# Nanobody edits at the interface with a Vagococcus DUF1659 protein

The target is a DUF1659 domain-containing protein from Vagococcus.

Target sequence: METIFESKKLELIYEGIGEEKARKQNFGNIKEDTTNEDLAGFASLMGQLAPVEENINSVFVLEKQQINLK

Starting nanobody, numbered sequentially along the chain: EVKLVESGGGLVQPGGSLRLSCAASGFTSDLISMGWYRQTPGKQRDLVADIFPLDIIEYGDSVKGRFTISRDNTKNTVYLQMNSLKPEDTAVYYCARRSMSRGIARRYWGQGTQVTVSS

In silico complex, binder last:
Amino acid sequence: METIFESKKLELIYEGIGEEKARKQNFGNIKEDTTNEDLAGFASLMGQLAPVEENINSVFVLEKQQINLK
Amino acid sequence: EVKLVESGGGLVQPGGSLRLSCAASGFTSDLISMGWYRQTPGKQRDLVADIFPLDIIEYGDSVKGRFTISRDNTKNTVYLQMNSLKPEDTAVYYCARRSMSRGIARRYWGQGTQVTVSS
């Protein structure tokens, strides 16, 4: 069985003050070998850059793989 | 003195291509990101593309799949390859750099380069 990496993406969800809507930030083209530890560190950096009234709520890693039955 | 110098703008027909360059000099602070924003008169500057550490890239929705950002760390330069240009891509394109010093992030802008997509 073969698994072929297709793509990896990062989605950050921010929570804000006084707003009901979450702000989302998407990063495409994440390298296959970028670890979740690396992405958590990156998300922490992005939280530091965010406006003071916003905080990182969630971090999602989305990976798409093709499975070939060989 | 810190400086961002854009080049590569101009007039191009729809469907054409341009490549923008931005050279950074004078920065001693830690790089957070470098990239491109664009602005039409009367509007805010909109994200086009930004490169972060680990080569993590953010693209604006309207340019995804058509524009490609890259960098040359040996020259402190970022590039924007713009393909399949449309009239709505007409704008002043600004190089932008975010840097961190002593826990304070600052954003720096170049002077801008005009890109006009018209027949």

All structures here, and all verdicts on whether an edit strengthens, weakens or preserves binding, are computed rather than measured.

## CDR2 and the target's hydrophobic patch

What is the net effect on binding when the starting nanobody receives F52R and P53W?

Result: A large predicted loss. In the starting design, the binder's F52 lies against target F27, F42 and M46, while its CDR2 neighbour P53 makes no lasting contact. The mutant cannot be placed reliably on the target. A charged arginine probably suits this hydrophobic patch poorly, though the bulky tryptophan may share the blame. The starting design remains the running best.

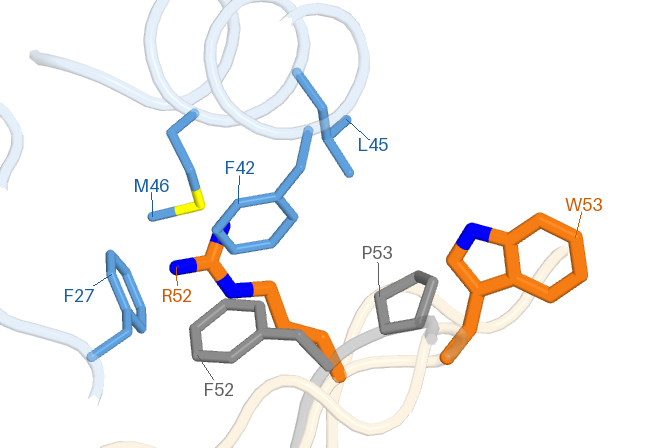
F52R and P53W overlaid on the starting pose, with old side chains gray, new ones orange, and target F27, F42, L45 and M46 blue. Here and below, any dashes link polar atoms that lie close in one sampled model; the description keeps to bonds found in a majority of the models.

Is the pair I56L and M100Y affinity-enhancing, affinity-reducing or affinity-neutral?

Result: Affinity-enhancing, as modelled. Binder L56 keeps isoleucine's contacts with target F27, I30 and F42 and also reaches L39. Binder I57 gains a backbone-to-backbone hydrogen bond with target G28, while binder D55 stops packing against target K31. In CDR3, M100 grazes target L45, Q48 and L49, whereas Y100 grazes only Q48.

Leucine branches farther from the backbone than isoleucine, which may let the loop settle more snugly, but neither edit is tested alone. Both are carried forward in the new running best.

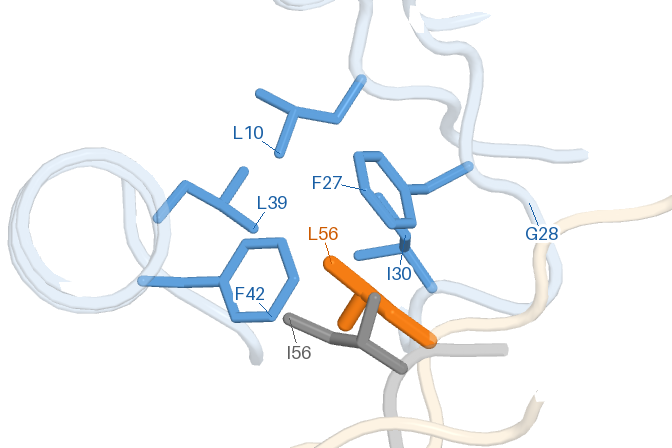
I56L among target L10, F27, G28, I30, L39 and F42.

Is there any binding penalty from F52P with L56T?

Result: Yes, a heavy predicted penalty. Binder F52 and L56 both touch target F27 and F42 in the running best, and the mutant has no dependable bound structure. Proline removes the aromatic ring and constrains the backbone, while threonine is shorter and more polar than leucine. Together they probably leave the patch poorly covered.

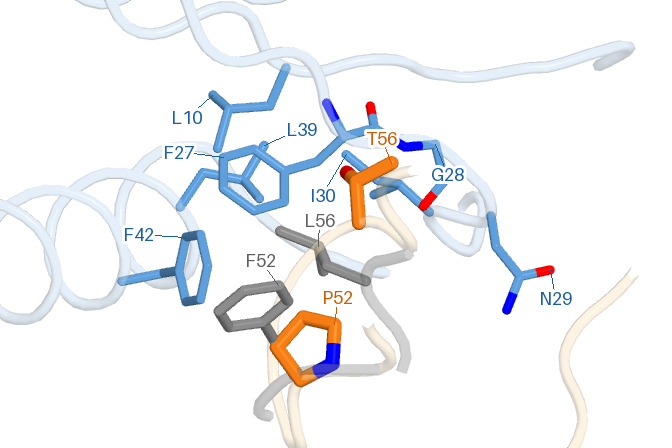
F52P and L56T overlaid on the earlier pose, near target F27, I30, L39 and F42.

What is the net effect of altering the running best with L56M and I57V?

Result: A net loss in predicted binding. Binder M56 retains leucine's partners and adds target L10. Binder V57 keeps the backbone bond to target G28 and the contact with N29, and also rests against G28. Meanwhile, binder L54 loses its contact with target D38. That loss, or the cost of ordering a flexible methionine, may outweigh the added packing.

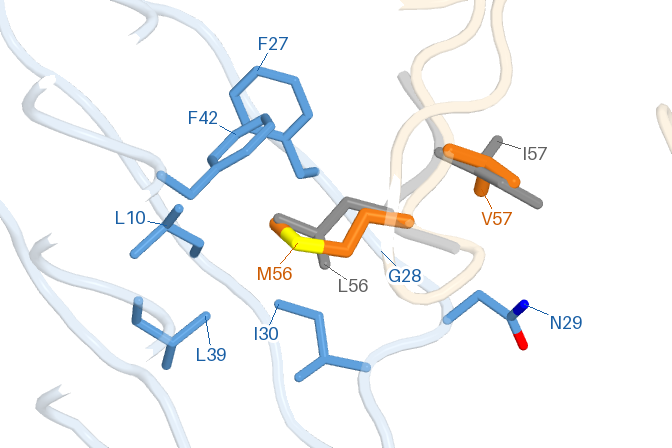
L56M and I57V beside target L10, F27, G28, N29 and L39.

## Along the target's helical surface

How should F52T with P53E be categorised: does it enhance, reduce or preserve affinity?

Result: It sharply reduces computed affinity. In the running best, binder P53 now touches target F42, as does binder F52. No convincing binding mode emerges for the mutant. A small polar residue and an acid are likely poor partners for this nonpolar surface, although their effects cannot be separated.

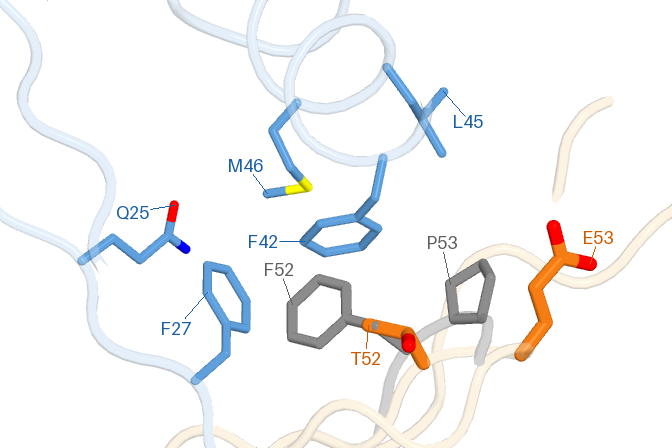
F52T and P53E overlaid on the earlier pose, near target F27, F42, L45 and M46.

Does L54V carry a binding penalty?

Result: Yes, a large one is predicted. Binder L54 leans on D38 in a target helix, and with valine the nanobody's placement becomes uncertain. This edit stands alone, so the loss belongs to position 54. Valine is also hydrophobic, which suggests that its shorter reach or its branching next to the backbone is the trouble.

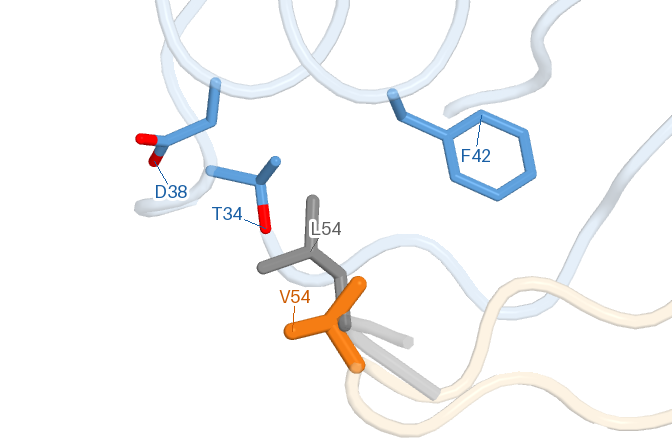
L54V overlaid on the earlier pose, beside target T34, D38 and F42.

What is the net effect on binding of P53I?

Result: A net gain in predicted binding. Binder P53 touches target F42, whereas I53 touches both F42 and L45. The larger hydrocarbon side chain plausibly covers more of the nonpolar helical surface, and releasing proline's backbone constraint may also help. P53I joins I56L and M100Y in the running best.

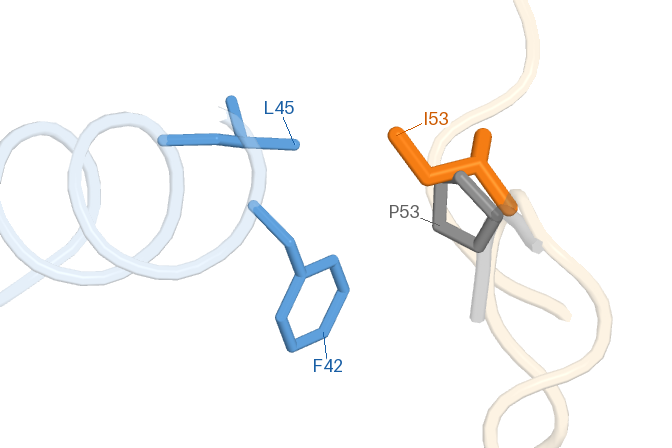
P53I next to target F42 and L45.

## The target's strand and the rim of the site

Is E58Y affinity-enhancing, affinity-reducing or affinity-neutral?

Result: Strongly affinity-reducing in the prediction. Binder E58 hydrogen-bonds to Q25 and lies against Q25 and F27, both on a target strand. The mutant yields no trustworthy complex. Tyrosine can form hydrogen bonds too, but its long, rigid ring probably cannot put an oxygen where glutamate does.

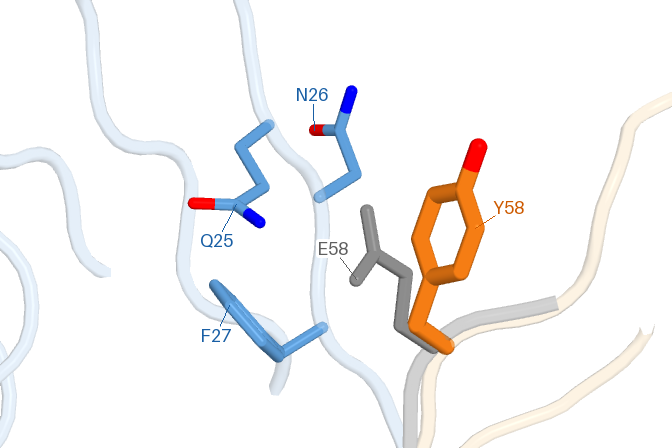
E58Y alongside target Q25, N26 and F27.

Any binding penalty from L54I together with A105I?

Result: Yes, a severe computed penalty. Before the edits, binder L54 contacts target D38, and A105 in CDR3 only brushes target L49. Afterwards, the bound arrangement is unresolved. Isoleucine branches next to the backbone as valine does, so the result echoes L54V, but added bulk at position 105 could also contribute.

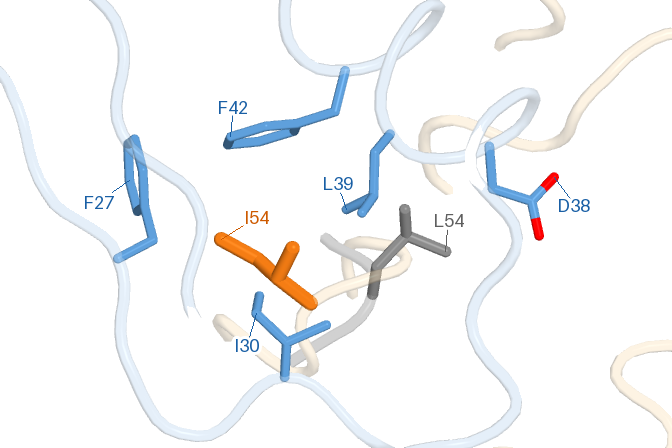
L54I with target F27, I30, D38, L39 and F42.

What happens to binding overall when the running best takes on I57V and R98L?

Result: Essentially no net effect is predicted. Binder V57 preserves the backbone bond to target G28 and the packing against N29, as is reasonable for a similar side chain on the same backbone. In CDR3, R98 rests against target L49, while L98 makes only glancing contact. That contact seems to matter little, unless the edits offset each other. Neither is carried forward.

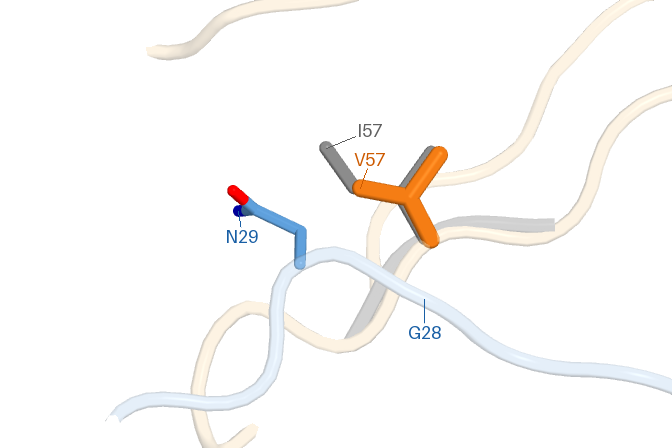
I57V beside target G28 and N29.

## CDR2 between strand and helix

Which category fits L56F with E58W: affinity-enhancing, affinity-reducing or affinity-neutral?

Result: Affinity-reducing, by a wide predicted margin. Binder L56 sits among target F27, I30, L39 and F42, and binder E58 bonds to target Q25. With both enlarged, the nanobody has no reliable position. Phenylalanine may crowd leucine's space, and tryptophan lacks the oxygens with which glutamate accepts hydrogen bonds.

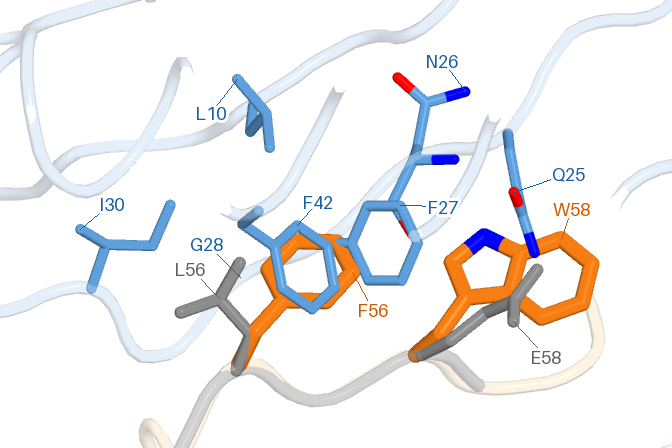
L56F and E58W overlaid on the earlier pose, near target Q25, F27, I30 and F42.

Is there a cost to binding from D55E and L56I?

Result: Yes, a large modelled cost. Binder D55 has a backbone hydrogen bond with target N29; E55 instead lies against target K31 and forms a salt bridge with it. Binder I56 no longer reaches target L39, and binder I57 loses both its backbone bond to target G28 and its contact with N29.

The salt bridge apparently cannot make up for these losses. The starting design also has I56 and lacks the backbone bond, which suggests that leucine helps align the loop with the strand.

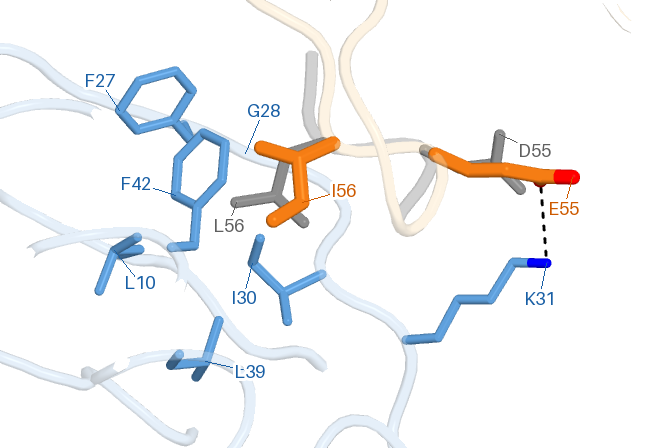
D55E and L56I among target F27, G28, I30, K31, L39 and F42.

What is the net effect of combining I57F and E58I?

Result: A large net loss in expected binding. Binder I57 and E58 make hydrogen bonds to target G28 and Q25 respectively, and the mutant's contacts are too uncertain to describe. An isoleucine side chain cannot replace glutamate's hydrogen bond, and a ring at position 57 may disturb the backbone pairing.

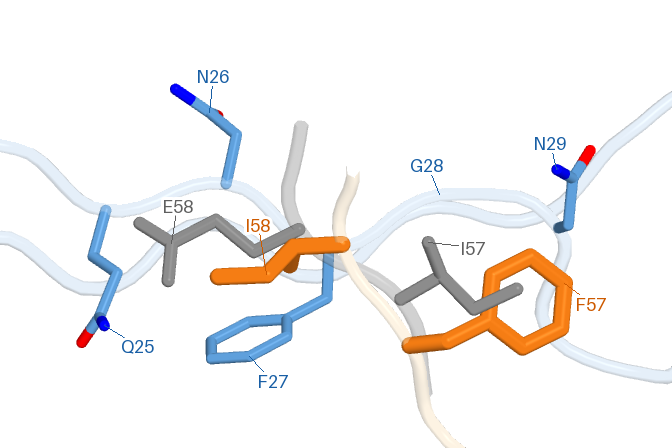
I57F and E58I along target Q25, N26, F27, G28 and N29.

Do I32A and I57F together enhance affinity, reduce it or leave it unchanged?

Result: They greatly reduce predicted affinity. I32 in the binder's CDR1 touches target L49, while binder I57 lies by target G28 and N29. The mutant settles into no clear bound arrangement. Alanine may be too short to reach the helix. Phenylalanine at position 57 again accompanies a loss, but it is not tested alone.

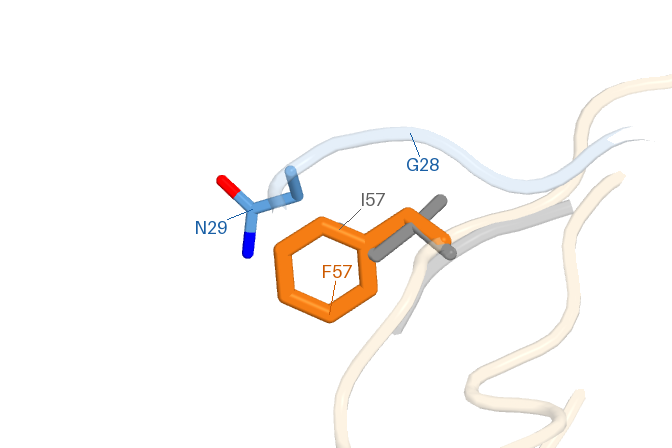
I57F overlaid on the earlier pose, beside target G28 and N29.

Any binding penalty from L56Y?

Result: Yes, a steep penalty is computed. Binder L56 is surrounded by the hydrophobic target residues F27, I30, L39 and F42, and tyrosine alone is enough to leave the complex ill defined. Its ring is probably too large for this space, and its hydroxyl may be buried without a partner.

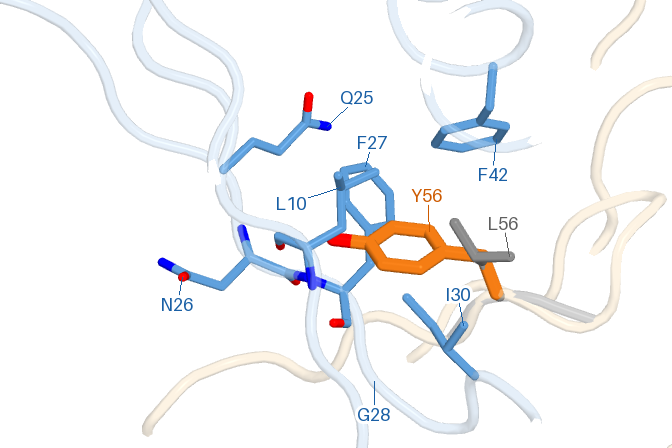
L56Y overlaid on the earlier pose, near target L10, F27, I30 and F42.

What is the net effect when the running best is given I57V and E58R?

Result: A large predicted loss. The mutant cannot be positioned with confidence, so the hydrogen bonds from binder I57 and E58 to target G28 and Q25 have no clear counterparts. Because I57V is tolerated alongside R98L, suspicion falls mainly on E58R. Arginine is longer than glutamate and oppositely charged, and it donates hydrogen bonds where glutamate accepts them.

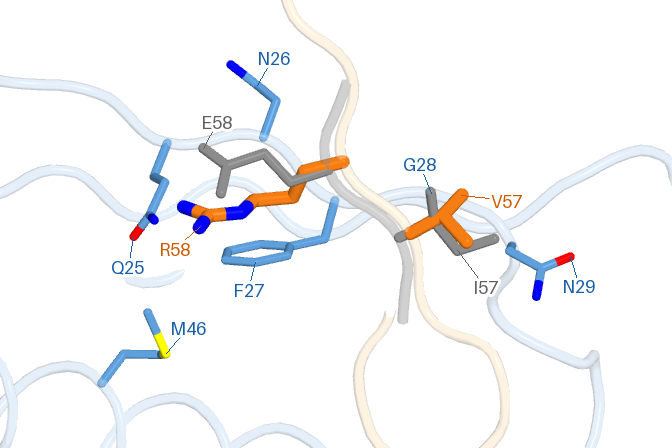
I57V and E58R overlaid on the earlier pose, near target Q25, F27, G28 and N29.

## Beside target D38

Is L54R affinity-enhancing, affinity-reducing or affinity-neutral?

Result: Strongly affinity-reducing, as modelled. Binder R54 replaces leucine's packing against target D38 with a salt bridge, while binder L56 loses contact with target L39. An exposed ion pair competes with water and often contributes little. Here it seems to come at the expense of more valuable hydrophobic packing.

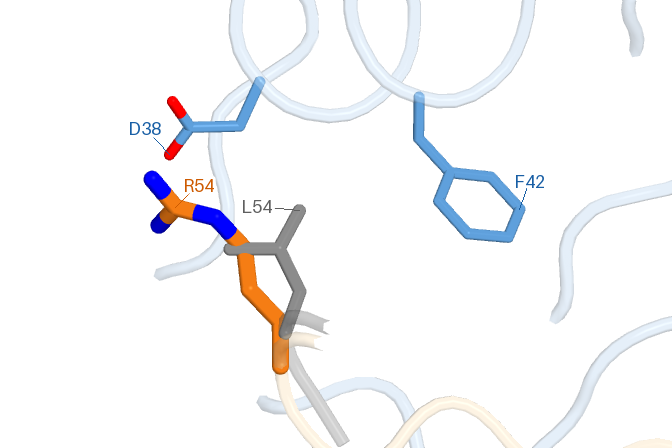
L54R beside target D38 and F42.

## The interface as a whole

The best design overall carries P53I, I56L and M100Y. It is predicted to bind far better than the starting nanobody, and its interface is modelled with confidence.

Final sequence: EVKLVESGGGLVQPGGSLRLSCAASGFTSDLISMGWYRQTPGKQRDLVADIFILDLIEYGDSVKGRFTISRDNTKNTVYLQMNSLKPEDTAVYYCARRSYSRGIARRYWGQGTQVTVSS

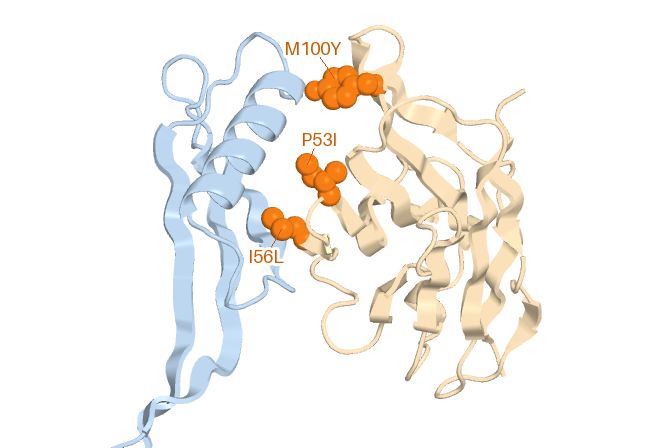
The final complex, with the target pale blue, the binder pale orange and the side chains changed by P53I, I56L and M100Y as orange spheres.

What does this target want from a binder?

The predictions favor an interface carried by CDR2, with a closely fitted hydrophobic centre. Binder F52 covers target F27, F42 and M46, and isoleucine at binder position 53 extends that cover to target L45. At binder position 56 they favor leucine, which reaches target L39. At position 54 they also favor leucine, even though it faces the target's acidic D38.

Along the strand, they favor keeping two kinds of hydrogen bond: the backbone pairing of binder position 57 with target G28, which isoleucine or valine can support, and the bond between binder E58 and target Q25. At the rim, binder I32 and R98 touch target L49, and binder Y100 now rests against target L45, though their individual contributions are unresolved.

The predictions disfavor polar or charged replacements in the hydrophobic centre, aromatic rings at binder position 56 and possibly 57, valine or arginine at 54, and every tested replacement of E58. They also caution against accepting a new salt bridge or an extra contact when it costs existing packing or backbone pairing.